# Minibinder mutations against a Sporolactobacillus RNA 2',3'-cyclic phosphodiesterase

Target sequence: MSNHYFLGIPVADALRETLNQAARSYLTAADYKRKTDARDYHITLLFLGALASEQRTAIVQAVHQTSTNWTPFTLALSGIDGFGDRRHPRVLFASLKETRGLTGLQAAIAQAVAPLGVRLENRPYHPHITLAKRWVSGDLPMQLPAVHHGLAGKQWTVSAVSLFQVCPDNLPNYQQICLFPFQSEKREYS

Starting binder sequence: MTREEYEKLSAQVRDFVEQLHAEGKNRRQMQVLFEARFGGIPDEEARKAAYDLFEYYVAEILQ

Modelled complex:
């Protein structure tokens, strides 16, 4: 049975309830078929799909090598937004600020794994934290807040990439199975 | 979106649904996996098309 994988950044544990609370009023006003469990909040870097054993080993090695060239960076939450119709977005998400490190990382990872048979998306990368998918009923506000009072100013340090396995029968659905630490901040003098 | 872009997306979704069916995935499992791969497409037209194609191919393969 083939397992499916993606590379991503988990949201810091301390911010999961913050995101869940910010989402609650919107998910009371509009119903969605899939509401993201707080333990599943993440930022996708790249979907990998089903991987043959040798391909998986090569990808793990390439991601590790790429991650050792990266140093920790800060990501900040900003607001609530949506992909799709103004009042009925198909995807409701939390938006991010200060994403230059993240988008640089995504590009470096994509470049490192492309020679290993990973299909790259041609569309621009738009990092986000999905809160819900597949609108059913109800109306969201005409203007979702680009700066949300419960989210803005909340931040965390990203210090690794994670390999996630998609586990449709489990809750949470996304299991971290491998961690790729960034270069430690070894600025120390000896 | 262009006809060529749509046809490429359609083939991608079809191949994915066929792969998942061959792996023994049920409808609910297919939904989670589809959304992990296609659910975050920012372009509204492409995302809507991907979801519509998924429903079409799942209905076709499961009869």
């Amino acid at each position: 049975m083939s397992n499916h994988y993606f590379l991503g950044i988990p949201v810091a544990d301390a911010l999961r309830e913050t995101l869940n609370q910010a989402a609650r009023s919107y998910l009371t006003a509009a119903d969605y078929k899939r509401k993201t469990d707080a333990r599943d909040y993440h930022i996708t870097l790249l979907f990998l799909g089903a991987l043959a054993s040798e391909q998986r080993t090569a990808i793990v090695q390439a991601v590790h090598q790429t991650s050792t060239n990266w140093t920790p960076f800060t990501l900040a939450l900003s607001g609530i937004d949506g992909f799709g119709d103004r009042r009925h977005p198909r995807v409701l998400f939390a938006s991010l600020k200060e994403t230059r490190g993240l988008t640089g990382l995504q590009a470096a990872i994509a470049q490192a794994v492309a020679p290993l048979g990973v299909r790259l998306e041609n569309r621009p990368y738009h990092p986000h934290i999905t809160l819900a998918k597949r609108w059913v009923s109800g109306d969201l506000p005409m203007q979702l807040p680009a700066v949300h009072h419960g989210l803005a100013g909340k931040q965390w340090t990203v210090s690794a990439v994670s390999l996630f396995q998609v586990c449709p029968d489990n809750l949470p659905n996304y299991q971290q199975i491998c961690l790729f630490p960034f270069q430690s901040e070894k600025r120390e003098y000896s | 979106m262009t006809r060529e872009e749509y046809e490429k997306l359609s083939a991608q979704v079809r191949d994915f649904v066929e792969q998942l069916h061959a792996e023994g995935k049920n409808r609910r499992q297919m939904q989670v996996l589809f959304e992990a791969r296609f659910g975050g497409i920012p372009d509204e037209e492409a995302r809507k098309a991907a979801y519509d194609l998924f429903e079409y191919y799942v209905a076709e393969i499961l009869q």

All structures and binding outcomes on this page are computed predictions, not measurements.

## Round 1: Y51F

What is modeled here is Y51F in the starting binder, and it appears to impair binding. Y51, on helix 3, lies against target R90 and R134. Without the hydroxyl, the ring touches only R134, and binder E35 stops packing against that arginine. These losses may explain the drop, and the starting design remains the template.

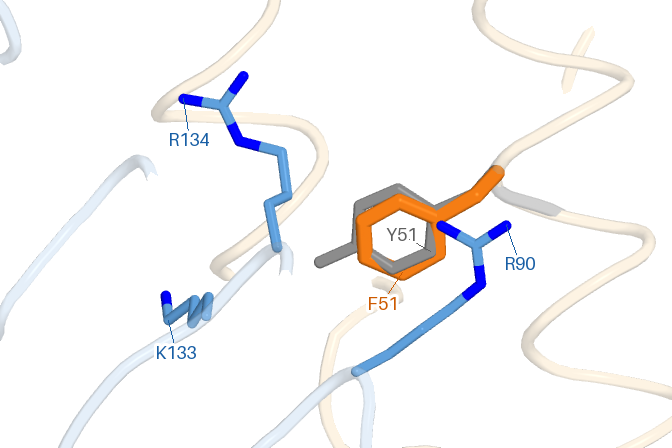
Y51F beside target R90, K133 and R134, with the old side chain gray, the new one orange and target residues blue. The close-ups each come from a single predicted structure, whose polar contacts are dashed; the discussion ignores those that don't recur across predictions.

## Round 2: P42A

The predicted interaction with the target benefits from P42A. Proline and alanine at this loop position both rest on target F83 and H126, and binder R37 moves near the like-charged target R119, so the contacts do not explain the gain. Alanine may let the loop settle more easily. P42A enters the template.

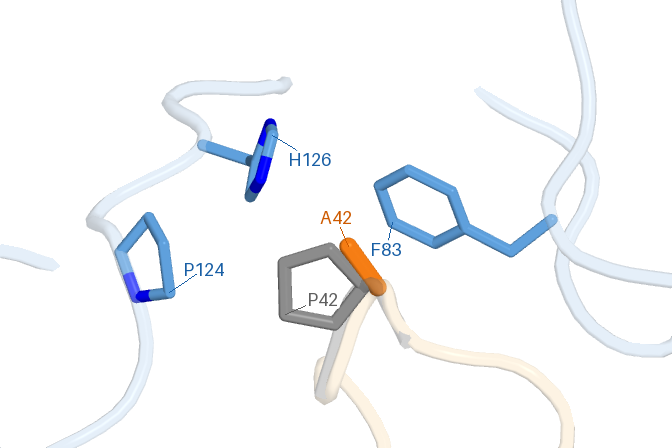
P42A with target F83, P124 and H126.

## Round 3: E35Y

Prediction places E35Y far below the template. E35, on helix 2, forms salt bridges with target R34 and R134, along with packing and a backbone hydrogen bond at target K133. The variant cannot be placed reliably on the target, probably because a bulky, neutral ring is a poor substitute for a carboxylate in this basic patch.

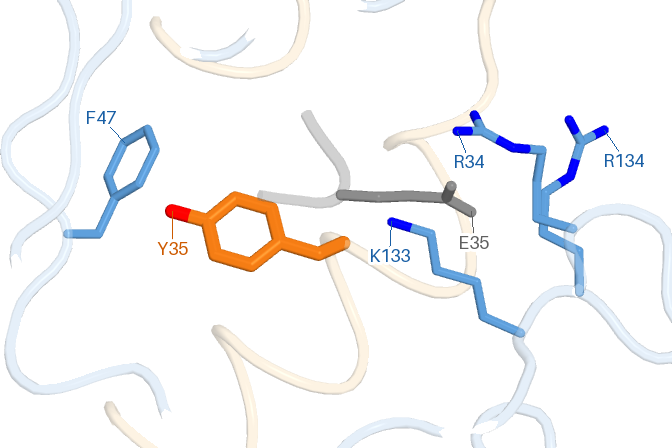
E35Y with target R34, F47, K133 and R134.

## Round 4: E23Q

E23Q is predicted to be strongly unfavorable. E23, on helix 1, touches target S2 and H4 and hydrogen-bonds to the histidine. Glutamine keeps that bond and the S2 contact, losing only the packing against H4. So small a change hardly accounts for the drop, and the missing negative charge may contribute.

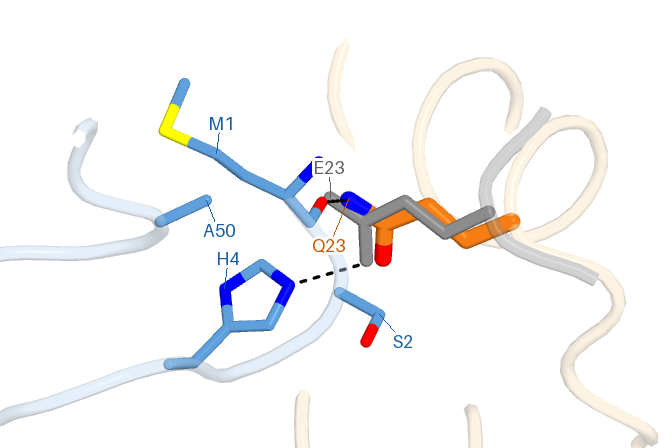
E23Q with target M1, S2, H4 and A50.

## Round 5: R28A

When R28A is modeled, it appears to impair binding severely. R28, on helix 2, hydrogen-bonds to the backbone of target P168 and forms a salt bridge with target D169. Alanine can do neither, and no dependable binding mode emerges, suggesting that the arginine anchors this target loop.

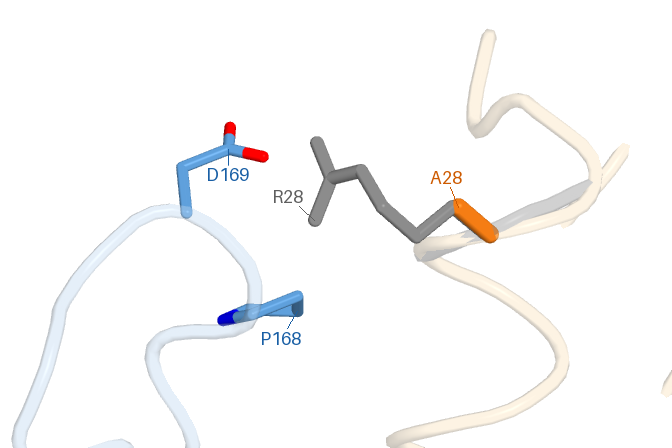
The R28A variant overlaid on the earlier pose, near target P168 and D169.

## Round 6: F16W

The computed interaction suffers badly with F16W. Tryptophan at this helix 1 position still meets target H4 and F47, as phenylalanine does, but binder E23 loses both its hydrogen bond and its packing with H4. The larger ring seems to disturb the neighboring fit around the histidine.

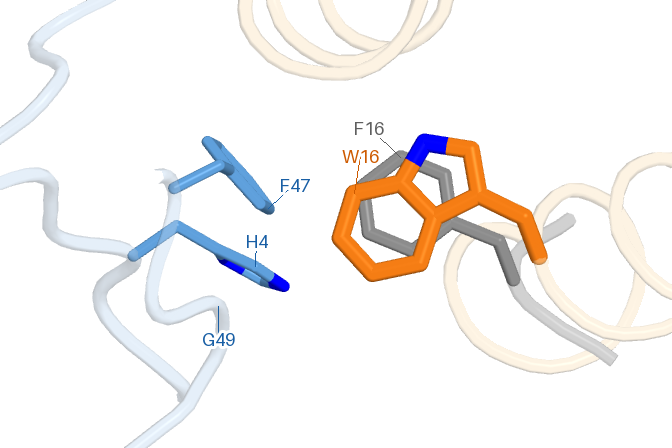
F16W with target H4, F47 and G49.

## Round 7: A36D

A36D ranks far below the template in prediction. A36, on helix 2, sits against target F47, and with aspartate the model finds no convincing placement for the binder. The likely cost is that of burying a charge against an aromatic ring.

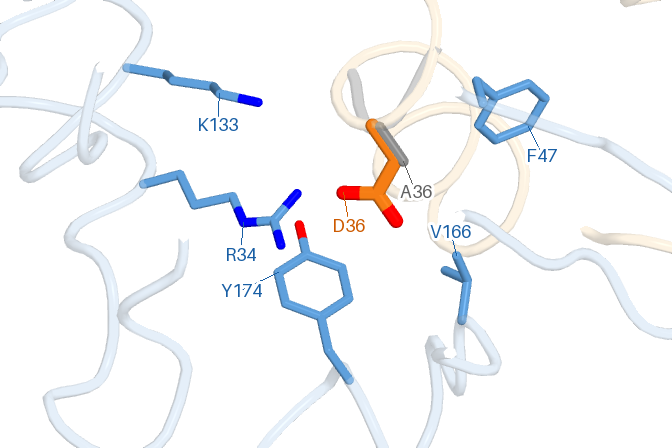
The A36D variant overlaid on the earlier pose, near target R34, F47, K133, V166 and Y174.

## Round 8: E23M

For E23M, the prediction is highly unfavorable. Methionine touches target H4 but cannot replace the glutamate's hydrogen bond, and it leaves target S2. Binder K25 also loses its hydrogen bond to the S2 backbone. Together with E23Q, this suggests that the target's N-terminal segment prefers a carboxylate here.

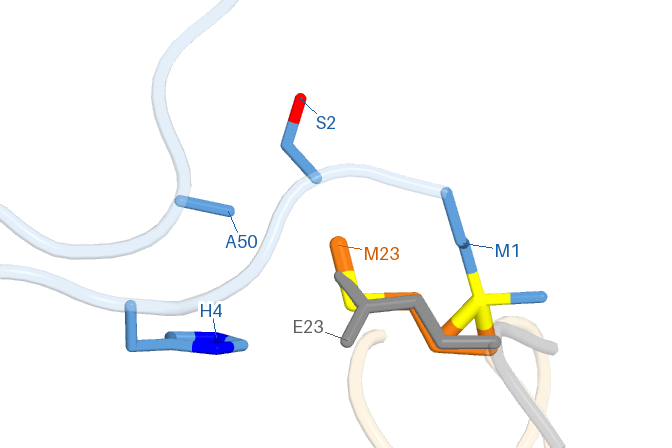
E23M with target M1, S2, H4 and A50.

## Round 9: E35Q

The mutation modeled next is E35Q, and it appears to weaken binding greatly. Glutamine is close to glutamate in size but cannot form the salt bridges to target R34 and R134, and the complex has no reliable arrangement. Since tyrosine fares similarly, charge is probably what matters at this position.

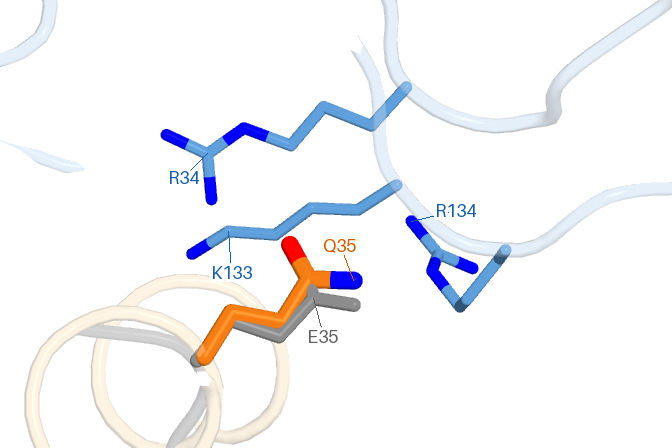
The E35Q variant overlaid on the earlier pose, near target R34, K133 and R134.

## Round 10: F16Y, E23M and L33V

The predicted interaction suffers heavily with F16Y, E23M and L33V together. All three original residues touch target H4, with F16 also meeting target F47 and L33, on helix 2, reaching target V166 and P168. The variant's position on the target is uncertain. E23M is very damaging alone, so little can be concluded about the other two.

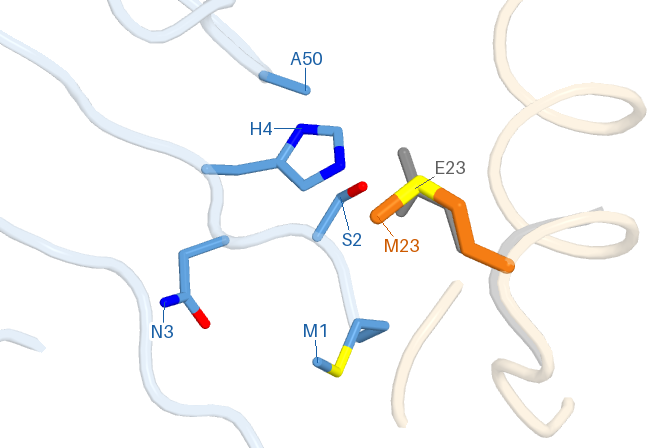
E23M in the triple variant, overlaid on the earlier pose near target M1, S2, N3, H4 and A50.

## Round 11: L20R

The model puts L20R far behind the template. L20, on helix 1, rests against target H4, and the arginine variant yields no trustworthy complex. A long, positive side chain probably fits poorly where a compact hydrophobic one covers the histidine.

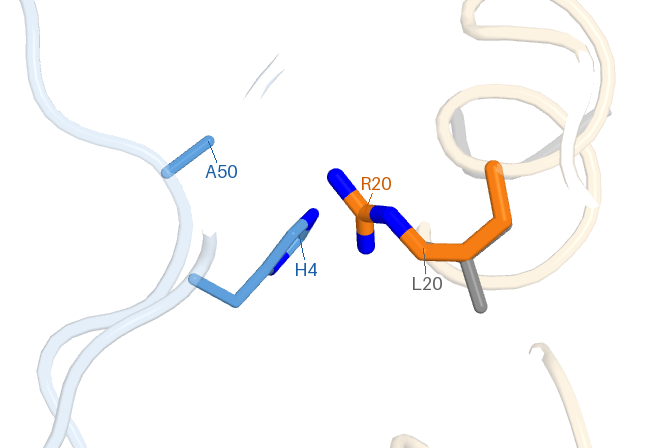
The L20R variant overlaid on the earlier pose, near target H4 and A50.

## Round 12: L9T

L9T has essentially no predicted effect. L9, on helix 1, only grazes target R123, whereas threonine hydrogen-bonds to it. A bond at the rim of the interface may gain little over one to water. The template keeps leucine and still carries only P42A.

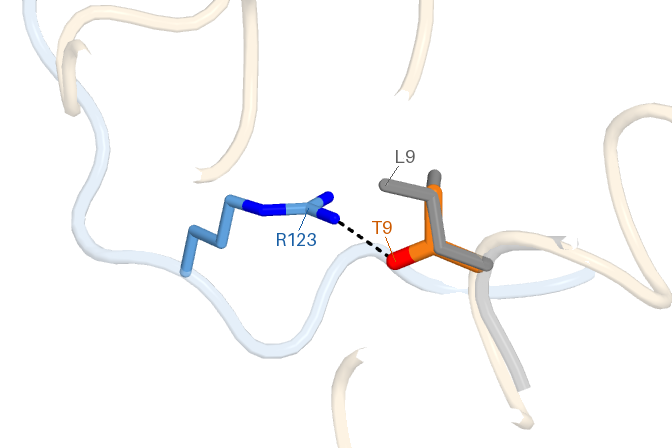
L9T with target R123.

## Round 13: L33V, E44V and Y51F

Modeled together, L33V, E44V and Y51F appear to impair binding. The shorter V33 keeps target H4 but no longer reaches V166 or P168. V44, on helix 3, touches target G84 as glutamate does, while F51 loses steady contact with the target. Binder K25 and Q29 gain packing against target M1, evidently too little to compensate. The cost cannot be divided among the mutations, although Y51F is also unfavorable alone.

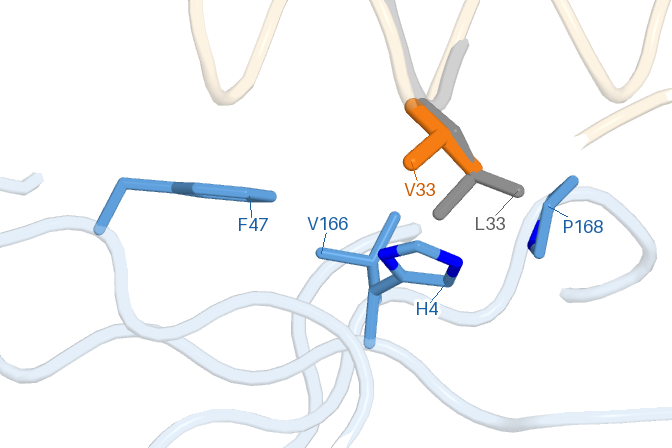
L33V with target H4, F47, V166 and P168.

## Round 14: R47N

The modeled interaction benefits from R47N. Binder R47, on helix 3, lies against target F83 and hydrogen-bonds to its backbone. Asparagine trades these contacts for a hydrogen bond to target R90, and binder K48 now packs against R90 too. Replacing a positive side chain with a neutral acceptor plausibly suits this arginine, even though binder E44 comes near the like-charged target D85. R47N joins P42A in the template.

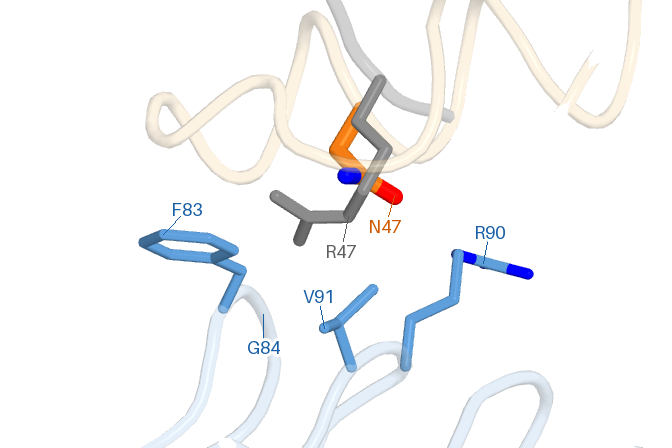
R47N with target F83, G84, R90 and V91.

## Round 15: Q31E, A36V and Y51F

Prediction ranks the combination of Q31E, A36V and Y51F above the template. On helix 2, E31 keeps the glutamine's contact with target R134 and adds salt bridges to target K33 and R34. V36 extends beyond target F47 to F6, V166 and Y174, filling a largely aromatic pocket. F51 retains both target R90 and R134, unlike in its earlier appearances. Binder E35 also gains packing with target R34, and binder N47 with target F83 and G84.

The added charge pairing and hydrophobic fit are plausible causes, but neither is tested separately, and Y51F may simply be tolerated here. All three mutations enter the template.

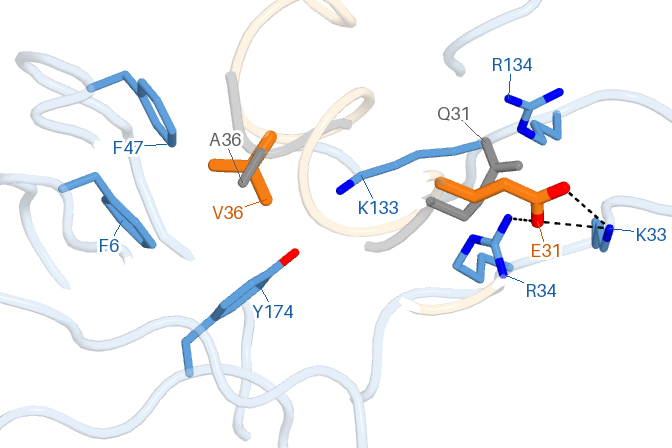
A36V and Q31E with target F6, K33, R34, F47, K133, R134 and Y174.

## Round 16: R28K, G39I and I41D

R28K, G39I and I41D together are predicted to be unfavorable. K28 loses the arginine's hydrogen bond to target P168 and scarcely reaches that residue. In the binder loop, I39 packs against target V91 and K133, where glycine makes almost no contact, and D41 swaps packing on target R123 for a salt bridge.

Elsewhere, binder N47 loses target F83 and its hydrogen bond to R90, and binder E31 leaves target R134. Binder R27 and K48 sit near the like charges of target R134 and R90, respectively. These costs seem to outweigh the new loop contacts, though no single mutation can be blamed. The template is unchanged.

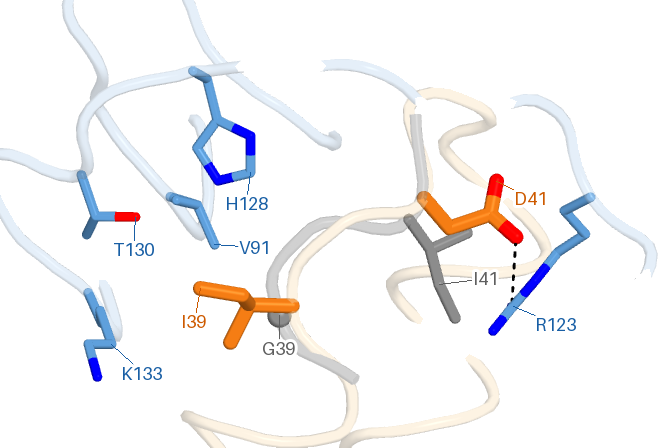
G39I and I41D with target V91, R123, H128, T130 and K133.

## Final design

The best design is the round 15 template, carrying Q31E, A36V, P42A, R47N and Y51F. It is predicted to bind far better than the starting design, and its interface is modeled with confidence.

Final binder sequence: MTREEYEKLSAQVRDFVEQLHAEGKNRRQMEVLFEVRFGGIADEEANKAAFDLFEYYVAEILQ

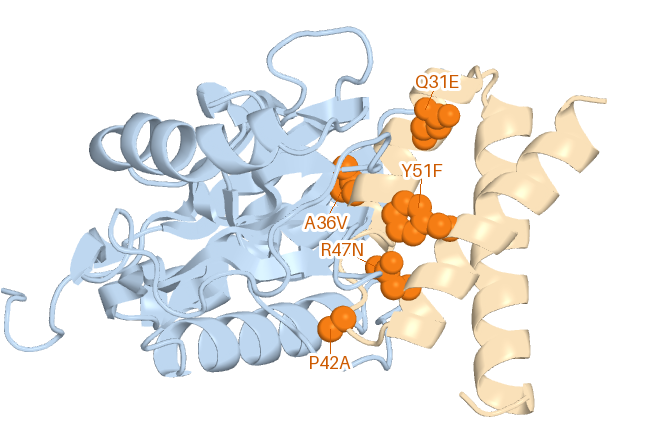
The whole final complex, with the side chains that differ from the starting design shown as spheres.

## What the target wants from a binder

The predictions favor acidic side chains facing the target's basic patch of K33, R34, K133 and R134. Binder E35 is central, with E31 as a plausible reinforcement. Beside them, position 36 suits a small hydrophobic residue, with valine reaching target F6, F47, V166 and Y174.

Around target H4, the predictions favor keeping binder F16, L20 and E23. Leucine at binder position 33 also reaches target V166, although it is never mutated alone. At the target loop containing P168 and D169, arginine is preferred at binder position 28.

Near target F83 and R90, the favored binder residues are alanine at 42 and a neutral, polar asparagine at 47. Position 51 holds an aromatic ring against target R90 and R134, and whether phenylalanine serves there seems to depend on its surroundings.

The changes to avoid, on these predictions, are neutralizing E23 or E35, cutting R28 back to alanine, enlarging F16, and introducing arginine at 20 or aspartate at 36. An extra contact at the rim does not by itself promise better predicted binding.